The surface this nanobody covered on ribonuclease VapC from Alphaproteobacteria was formed mainly by two helical stretches, one rich in polar and acidic side chains, the other in aromatic ones. All structures and binding outcomes here were computed, not measured.

Target sequence: MYLLDTNIVSADAPAKRRVGPEAFTAWAHERSESLYLSTVTIAEIEAGIARAVRIGATTKAERLRRWLAALEHFYAERILPFGLDEARRAGAILDRARAHDPGFEDIAIAATAAVRGFTVLTANERHFAPLGVQYVNPLKQLPR

Starting nanobody: EVQLVESGGGLVQAGGSLRLSCVASGIDHGLYNMAWYRQPPGNERDWVATITKRTTRYADSVKGRFTVSRDNAKNTLYLQMNSLEPEDTATYYCWDFLRDIWGQGTLVTVSS

Predicted structure:
């Protein structure tokens, strides 16, 4: 079971989509039921939409809004909440990794994965290495 | 290059049925993250149905009347539409979510 970091999800967004390897796309199609999102990722995408509206990037805001709605339809119950168990875990991670000054969004995603025993999929290995959670960069090596 | 082509649209009387097809070319994997959308005349595209590897989901307005399915051997996505109503009149599109690729659409007109 895998929890997607926001940068992996945002790479697939219409406004920020980049051409990934065909192997990654095929892998994601075959294993989509094992892929999970955090509500923190939803919040980060919503913040991006709000910014696009504020700066007048109306076409981008509309595309992101449609794409966010699609995420909700495709993932549905696989969008994991950040609740009390995740919050307690995040506090421990924050203190343990304090010397690395990690962003709270990364800590929250790591905590959500840790509570569930999930592996984080991320392109930012440096951000997750100090957080003490399992992570894989799918752009370097596809998980089994 | 991946392409999606819809077909099966047409004119049908209220209460009737149609089956739409979406043929995907240029892929070598299952159709596991696909959706149907529709655009009524003069309106925005609305979500109709989503199909993943193990689940299907439907908009409330079509639930119980529409069924999405796939045949991976034919690289084809289907939308079975039963008990059609005039409000179902729209151009229907299939969508590959992960690639953000749309078909060109097929028109369904439901008459009273």
């Amino acid at each position: 079971m895998y929890l997607l970091d926001t940068n992996i999800v945002s790479a697939d967004a219409p406004a920020k989509r980049r051409v990934g390897p065909e192997a990654f796309t095929a892998w994601a199609h075959e294993r989509s039921e094992s892929l999970y999102l955090s509500t923190v990722t939803i919040a980060e995408i919503e913040a991006g939409i709000a910014r696009a509206v504020r700066i007048g990037a109306t076409t981008k805001a509309e595309r992101l809004r449609r794409w966010l709605a699609a995420l909700e339809h495709f993932y549905a119950e696989r969008i994991l909440p950040f609740g009390l168990d995740e919050a307690r875990r995040a506090g421990a991670i924050l203190d343990r990794a304090r010397a690395h000054d990690p962003g709270f969004e990364d800590i929250a995603i790591a905590a959500t994965a840790a509570v569930r025993g999930f592996t984080v999929l991320t392109a930012n290995e440096r951000h997750f290495a100090p957080l003490g959670v399992q992570y894989v960069n799918p752009l370097k090596q596809l998980p089994r | 290059e991946v392409q999606l082509v819809e077909s099966g649209g047409g004119l049908v009387q209220a209460g009737g049925s149609l089956r739409l097809s979406c043929v995907a070319s240029g892929i070598d994997h299952g159709l596991y993250n696909m959706a149907w959308y529709r655009q009524p005349p003069g309106n925005e595209r609305d979500w109709v149905a989503t199909i993943t590897k193990r689940t299907t989901r439907y908009a409330d307005s079509v639930k119980g009347r529409f069924t999405v399915s796939r045949d991976n051997a034919k690289n084809t996505l289907y939308l079975q539409m039963n008990s059609l109503e005039p409000e179902d009149t729209a151009t229907y599109y299939c969508w590959d979510f992960l690639r953000d690729i749309w078909g060109q659409g097929t028109l369904v007109t439901v008459s009273s």

Numbering runs sequentially along each chain rather than by an antibody scheme, and both chains have a His29. The starting nanobody served as the first lead.

## Variant 1: positions 32 and 98

Computed against the current lead, swapping binder Tyr32 to Thr and Leu98 to Val was strongly negative for binding. Tyr32, in CDR1, had rested on target His29 and Glu30. Leu98, in CDR3, had touched target Ala28 and His29 while its backbone hydrogen-bonded to target Arg17. No reliable complex emerged, perhaps because two shorter side chains could not cover that helix. Both swaps were dropped.

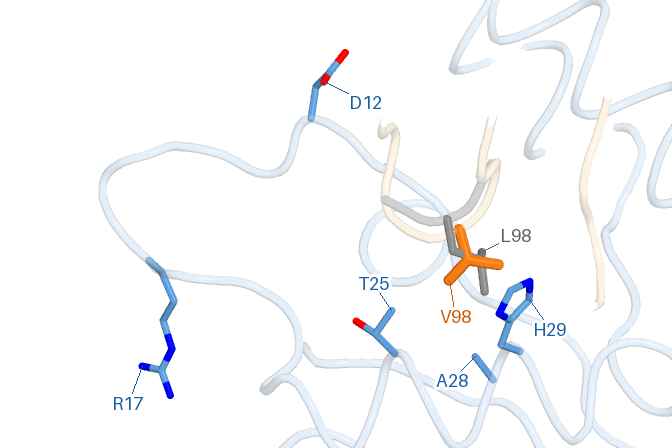
Leu98 to Val near target Arg17, Ala28 and His29, with the old side chain gray, the new one orange and target residues blue. Dashes in these pictures mark polar contacts in a single prediction; some don't hold up in repeat predictions, and the text doesn't count them.

## Variant 2: position 98

Versus the current lead, Leu98 to Tyr was predicted to bind better. Tyrosine kept the contacts with target Ala28 and His29 and reached Ser32 as well. The bond to target Arg17 disappeared, as did contacts made by binder His29 and Gly30. A broad ring with a polar tip plausibly suited this partly polar patch enough to outweigh those losses. This variant became the lead.

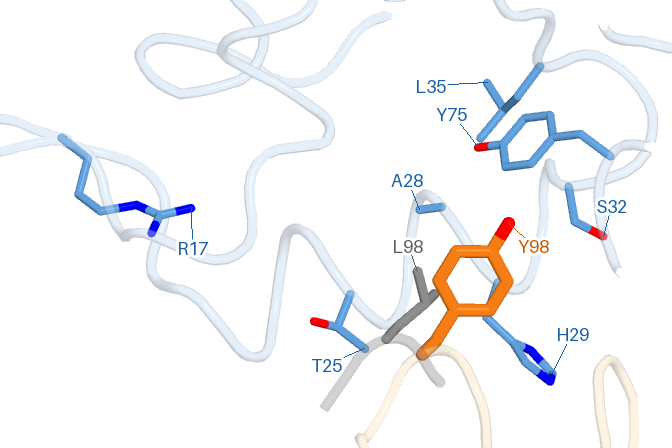
Leu98 to Tyr beside target Ala28, His29 and Ser32.

## Variant 3: positions 32 and 97

Were the binder to take on Tyr32 to Ala and Phe97 to Leu, the predicted result would be a large loss of binding. Phe97, in CDR3, had nestled among target Trp67, Ala70, Phe74 and Tyr75, while Tyr32 lay against target His29. Removing a ring from each helix's contact surface left the binder without a dependable placement, and the lead stood.

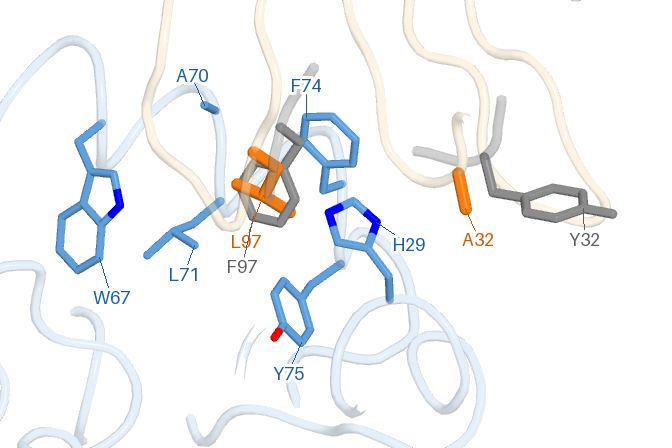
Phe97 to Leu and Tyr32 to Ala, with target His29, Trp67 and Phe74.

## Variant 4: positions 32 and 97

Tyr32 to Phe with Phe97 to Leu was computed as strongly negative for binding relative to the current lead. Phe32 preserved the packing and backbone hydrogen bond with target His29 and also touched Glu30. Leu97, however, reached only target Leu71 and Phe74. Thinner coverage of the aromatic patch seemed the likelier cause, although the swaps were not separated. Neither was kept.

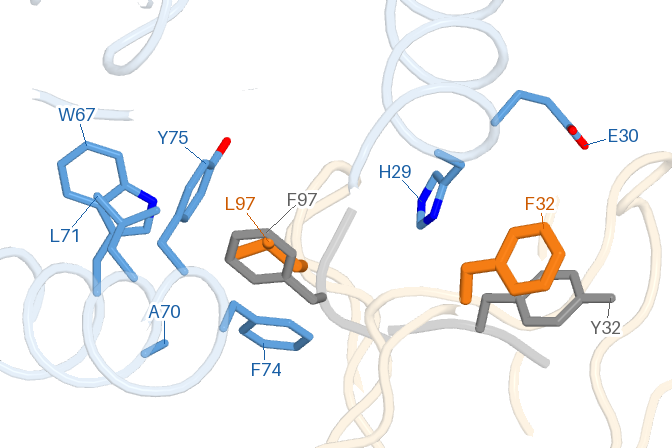
Phe97 to Leu and Tyr32 to Phe, with target His29, Glu30, Leu71 and Phe74.

## Variant 5: positions 29 and 98

Against the current lead, a binder carrying His29 to Phe and Tyr98 to Phe was expected to bind worse. Phe29, in CDR1, only grazed target His29, where the histidine had made no lasting contact. Phe98 met the same target residues as tyrosine. The missing hydroxyl may have mattered, but the contacts did not explain the decline. The lead was unchanged.

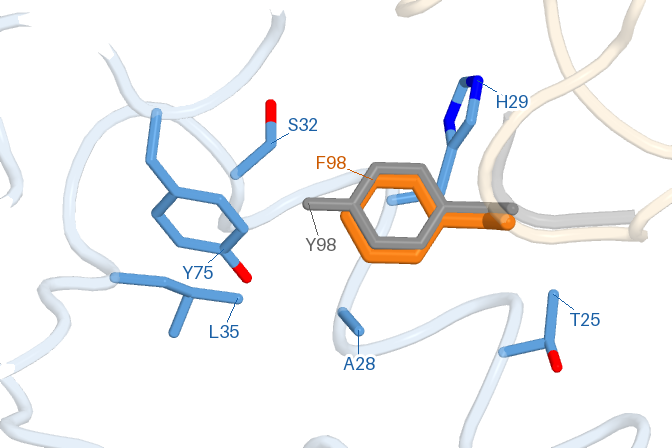
Tyr98 to Phe near target Ala28, His29, Ser32 and Tyr75.

## Variant 6: positions 30, 54, 97 and 98

Taking on Gly30 to Arg, Arg54 to Lys, Phe97 to Leu and Tyr98 to Met would, by prediction, cost the binder heavily. Gly30 had brushed target His29, and Arg54, in CDR2, had leaned on target Glu33. The new complex was too uncertain to interpret. Losing two adjacent CDR3 rings was a plausible cause, though unproven among four swaps. All were discarded.

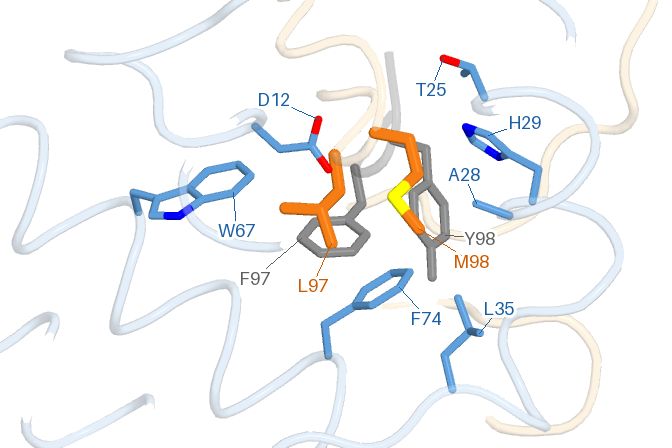
Phe97 to Leu and Tyr98 to Met, with target Ala28, His29, Trp67 and Phe74.

## Variant 7: positions 28, 29, 54 and 98

Computed against the current lead, binder Asp28 to Thr, His29 to Ser, Arg54 to Glu and Tyr98 to Phe were together sharply negative. Thr28 and Ser29 made little or no contact. Glu54 hardly reached target Glu33, whose like charge may have repelled it. Phe98 no longer met target Ser32, and binder Phe97 lost target Trp67. No single swap could be blamed, and none was retained.

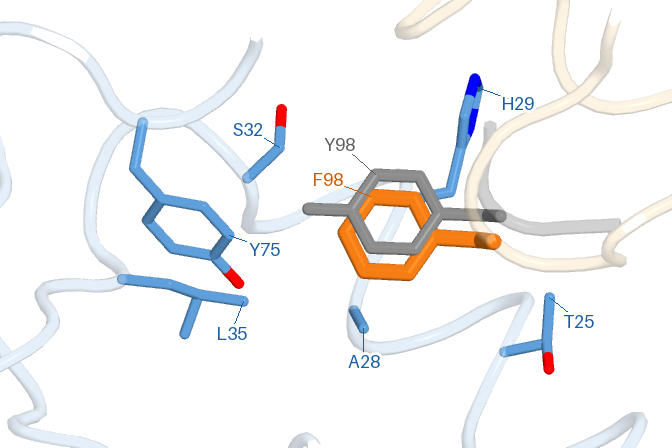
Tyr98 to Phe beside target Thr25, Ala28, His29 and Ser32.

## Variant 8: position 98

Versus the current lead, Tyr98 to Asn was predicted to bind far worse. Asparagine gave up target Ala28, His29 and Ser32 for Thr25 alone. The binder shifted, breaking the hydrogen bond from its Asn33 to target Ser32 and the contact between its Ala35 and target Phe74. This single swap suggested that a small polar group could not replace the ring's packing surface. Tyr98 stayed.

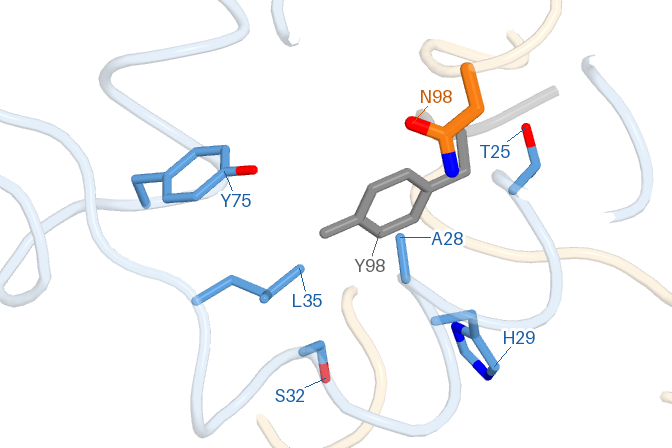
Tyr98 to Asn with target Thr25, Ala28, His29 and Ser32.

## Variant 9: positions 30, 50, 51 and 97

Were the binder to adopt Gly30 to Arg, Thr50 to Ala, Ile51 to Val and Phe97 to Thr, a large loss of binding would be expected. Thr50, in CDR2, and Phe97 had both pressed against target Phe74, which Ile51 skimmed. No trustworthy arrangement was found, possibly because three side chains around that ring shrank at once. The lead held.

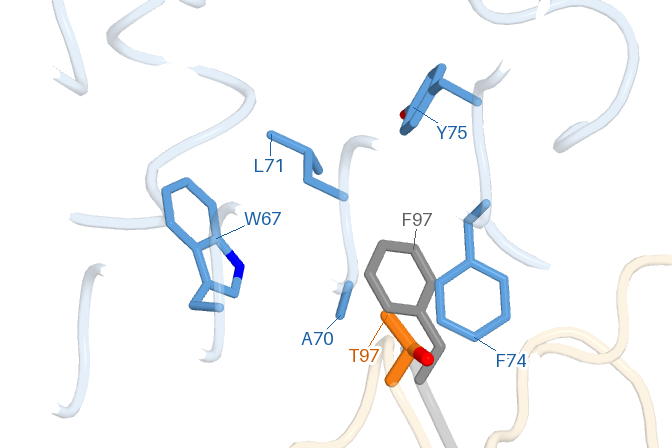
Phe97 to Thr among target Trp67, Ala70, Phe74 and Tyr75.

## Variant 10: positions 32 and 52

The computed effect of Tyr32 to Arg and Thr52 to Trp on the current lead was strongly negative. Tyr32 had covered target His29, and Thr52, in CDR2, had lightly touched target Glu33 and Phe74. Tryptophan may have been too bulky, or arginine a poor substitute for a ring, but no reliable structure was available to tell. Both were set aside.

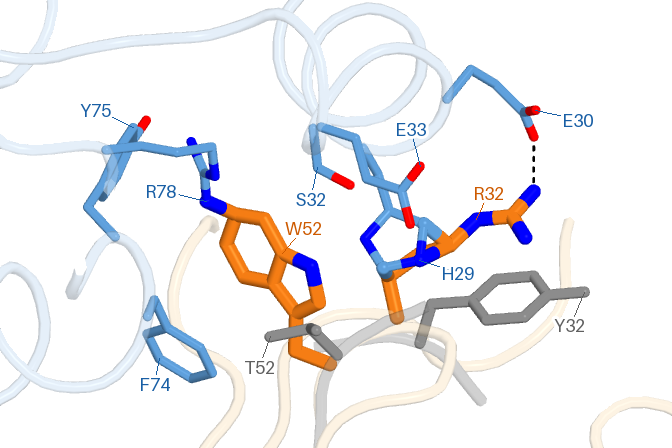
Thr52 to Trp and Tyr32 to Arg, with target His29, Glu33 and Phe74.

## Variant 11: position 97

Compared with the current lead, Phe97 to Val was modelled as binding worse. Valine held target Phe74 but lost Trp67, Ala70 and Tyr75. New hydrogen bonds, from binder Asn33 to the target His29 backbone and from binder Thr52 to target Glu33, apparently did not make up for the reduced hydrophobic packing. Phe97 remained in the lead.

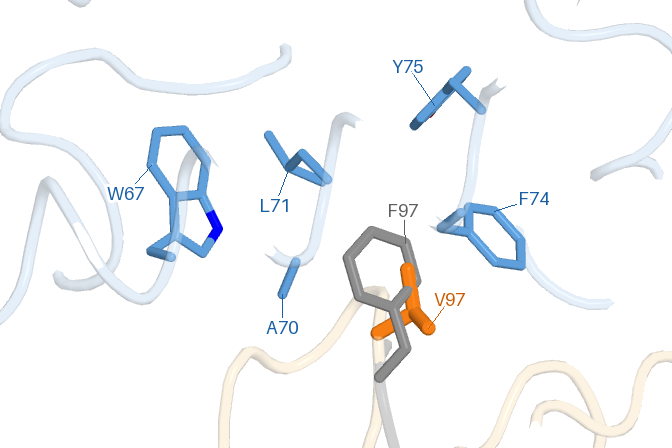
Phe97 to Val among target Trp67, Ala70, Phe74 and Tyr75.

## Variant 12: positions 28 and 54

Were the binder to take on Asp28 to Thr and Arg54 to Lys, the predicted result would be improved binding. Lys54 kept a positive charge against target Glu33. Thr28, in CDR1, brushed target Glu22 and Ala26, whereas aspartate had made no stable contact, and binder His29 settled onto target Ala26, His29 and Glu30. Removing a negative charge may have let CDR1 approach this acidic helix, though neither swap was tested alone. Both were carried forward.

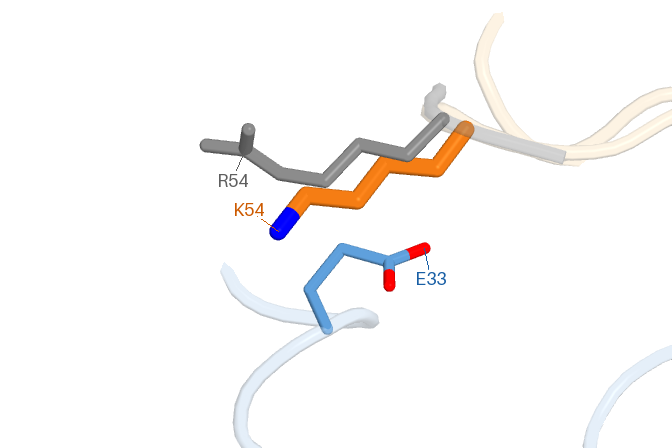
Arg54 to Lys beside target Glu33.

## Variant 13: positions 33 and 99

Computed against the current lead, Asn33 to Asp with Arg99 to Lys was strongly negative for binding. Asp33, in CDR1, kept the hydrogen bond to target His29 but lost the one to Ser32. Arg99, in CDR3, had formed a salt bridge with target Glu22, which lysine scarcely reached. Hydrogen bonds from binder Asp96 to target His29 and binder Tyr98 to target Tyr75 also vanished, suggesting a disrupted polar network. The pair was rejected.

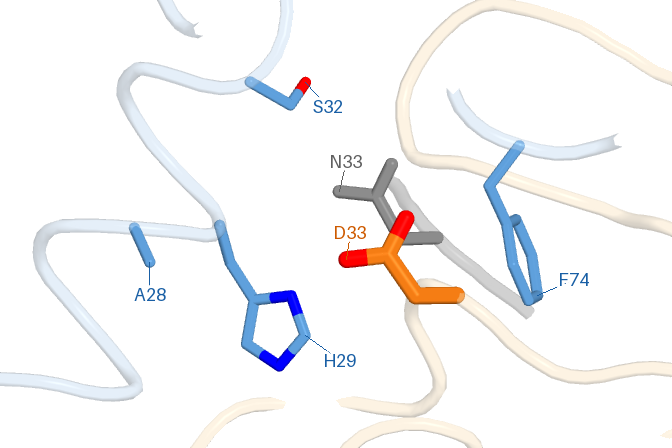
Asn33 to Asp near target His29, Ser32 and Phe74.

## Variant 14: position 97

Versus the current lead, Phe97 to Ile was predicted to bind far worse. Phenylalanine had spanned target Trp67, Ala70, Leu71, Phe74 and Tyr75, while isoleucine reached only Phe74. Binder Tyr98 gained contact with that ring, but binder Ala35 lost it. In this orientation, hydrophobicity seemed insufficient without the reach of an aromatic side chain. The lead stayed as it was.

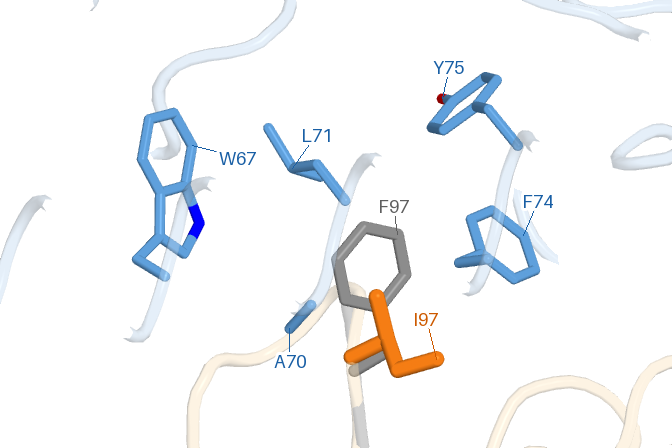
Phe97 to Ile among target Trp67, Leu71, Phe74 and Tyr75.

## Variant 15: positions 33, 53, 97 and 100

Were the binder to combine Asn33 to Asp, Lys53 to Leu, Phe97 to Val and Asp100 to Asn, binding would be expected to improve. Leu53, in CDR2, lay on target His29 and Glu30, replacing lysine's bond to the Glu30 backbone and its contact with Glu33. Asn100, in CDR3, met target Trp67, where aspartate had lacked a steady partner. Asp33 hydrogen-bonded to target His29, and Val97 touched only target Phe74.

The binder also shifted: its His29 lost contact, its Thr28 hydrogen-bonded to target Glu22, and its Tyr32 spread onto target Thr25 and Ala26. Val97 had fared worse alone, and Asp33 had belonged to a losing pair, so the new orientation probably changed what these positions needed. The gain belonged to the combination, which became the lead.

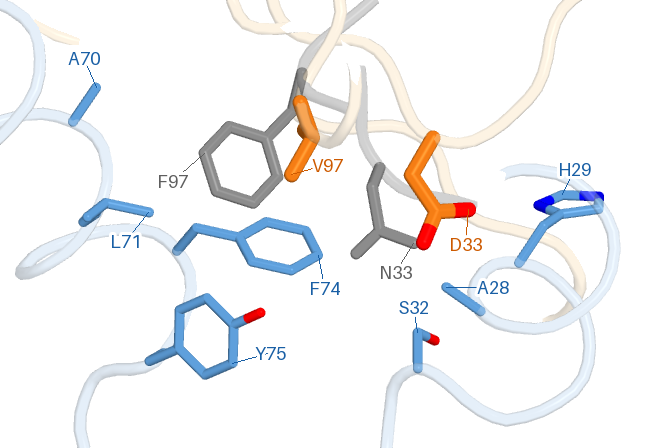
Asn33 to Asp and Phe97 to Val, with target His29, Ser32 and Phe74.

## Variant 16: positions 98 and 100

Tyr98 to Ile with Asn100 to Pro was computed as strongly negative against the current lead. Tyr98 had bridged both helices through target Thr25, Ala28, Leu35 and Phe74, and Asn100 had rested on target Trp67. The variant could not be placed with confidence. Isoleucine may have been too short to bridge, and proline may have distorted CDR3. Neither was kept.

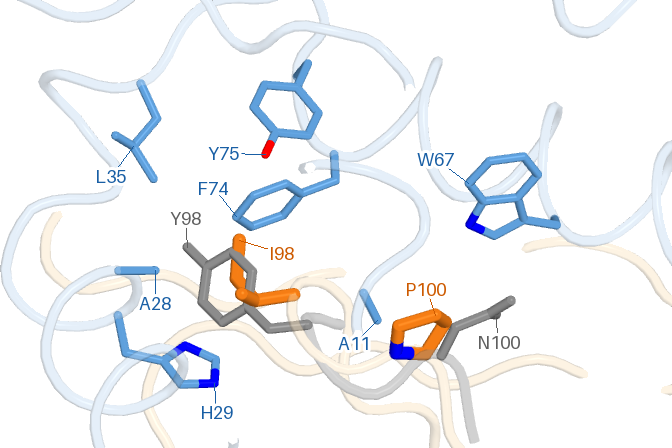
Tyr98 to Ile and Asn100 to Pro, with target Ala28, Leu35, Trp67 and Phe74.

## The resulting design

Variant 15 was the best overall, with a confidently modelled interface and far better predicted binding than the start. It carried Asp28 to Thr, Asn33 to Asp, Lys53 to Leu, Arg54 to Lys, Phe97 to Val, Leu98 to Tyr and Asp100 to Asn.

Final sequence: EVQLVESGGGLVQAGGSLRLSCVASGITHGLYDMAWYRQPPGNERDWVATITLKTTRYADSVKGRFTVSRDNAKNTLYLQMNSLEPEDTATYYCWDVYRNIWGQGTLVTVSS

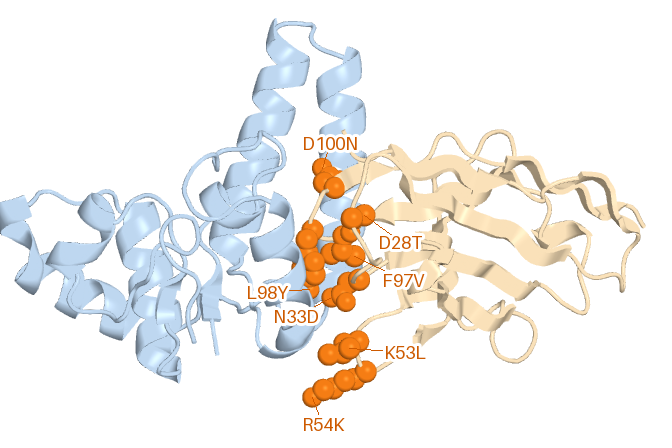
The whole final complex, with the target pale blue, the binder pale orange and side chains that differ from the start as orange spheres.

## What this target wanted

The predictions favored covering target His29 and Phe74 together. In the best design, binder Tyr32, Asp33 and Leu53 surrounded the histidine, while Asp33, Thr50, Thr52, Val97 and Tyr98 enclosed the phenylalanine. Binder Tyr37 and Trp95 on target Ala70, and binder Trp47 on target His73, extended the interface.

The clearest preference was for tyrosine at binder position 98. An aromatic ring at 32, a hydrogen-bonding group at 33, a neutral residue at 28 and a positive one at 54 also appeared favorable, though that evidence came from combined swaps. Position 97 depended on context: phenylalanine was preferred before the binder shifted, and valine succeeded only alongside Asp33, Leu53 and Asn100.

The predictions argued against shrinking 98 or trimming 97 alone and, less certainly, against an acid facing target Glu33, bulk at 52 or proline at 100.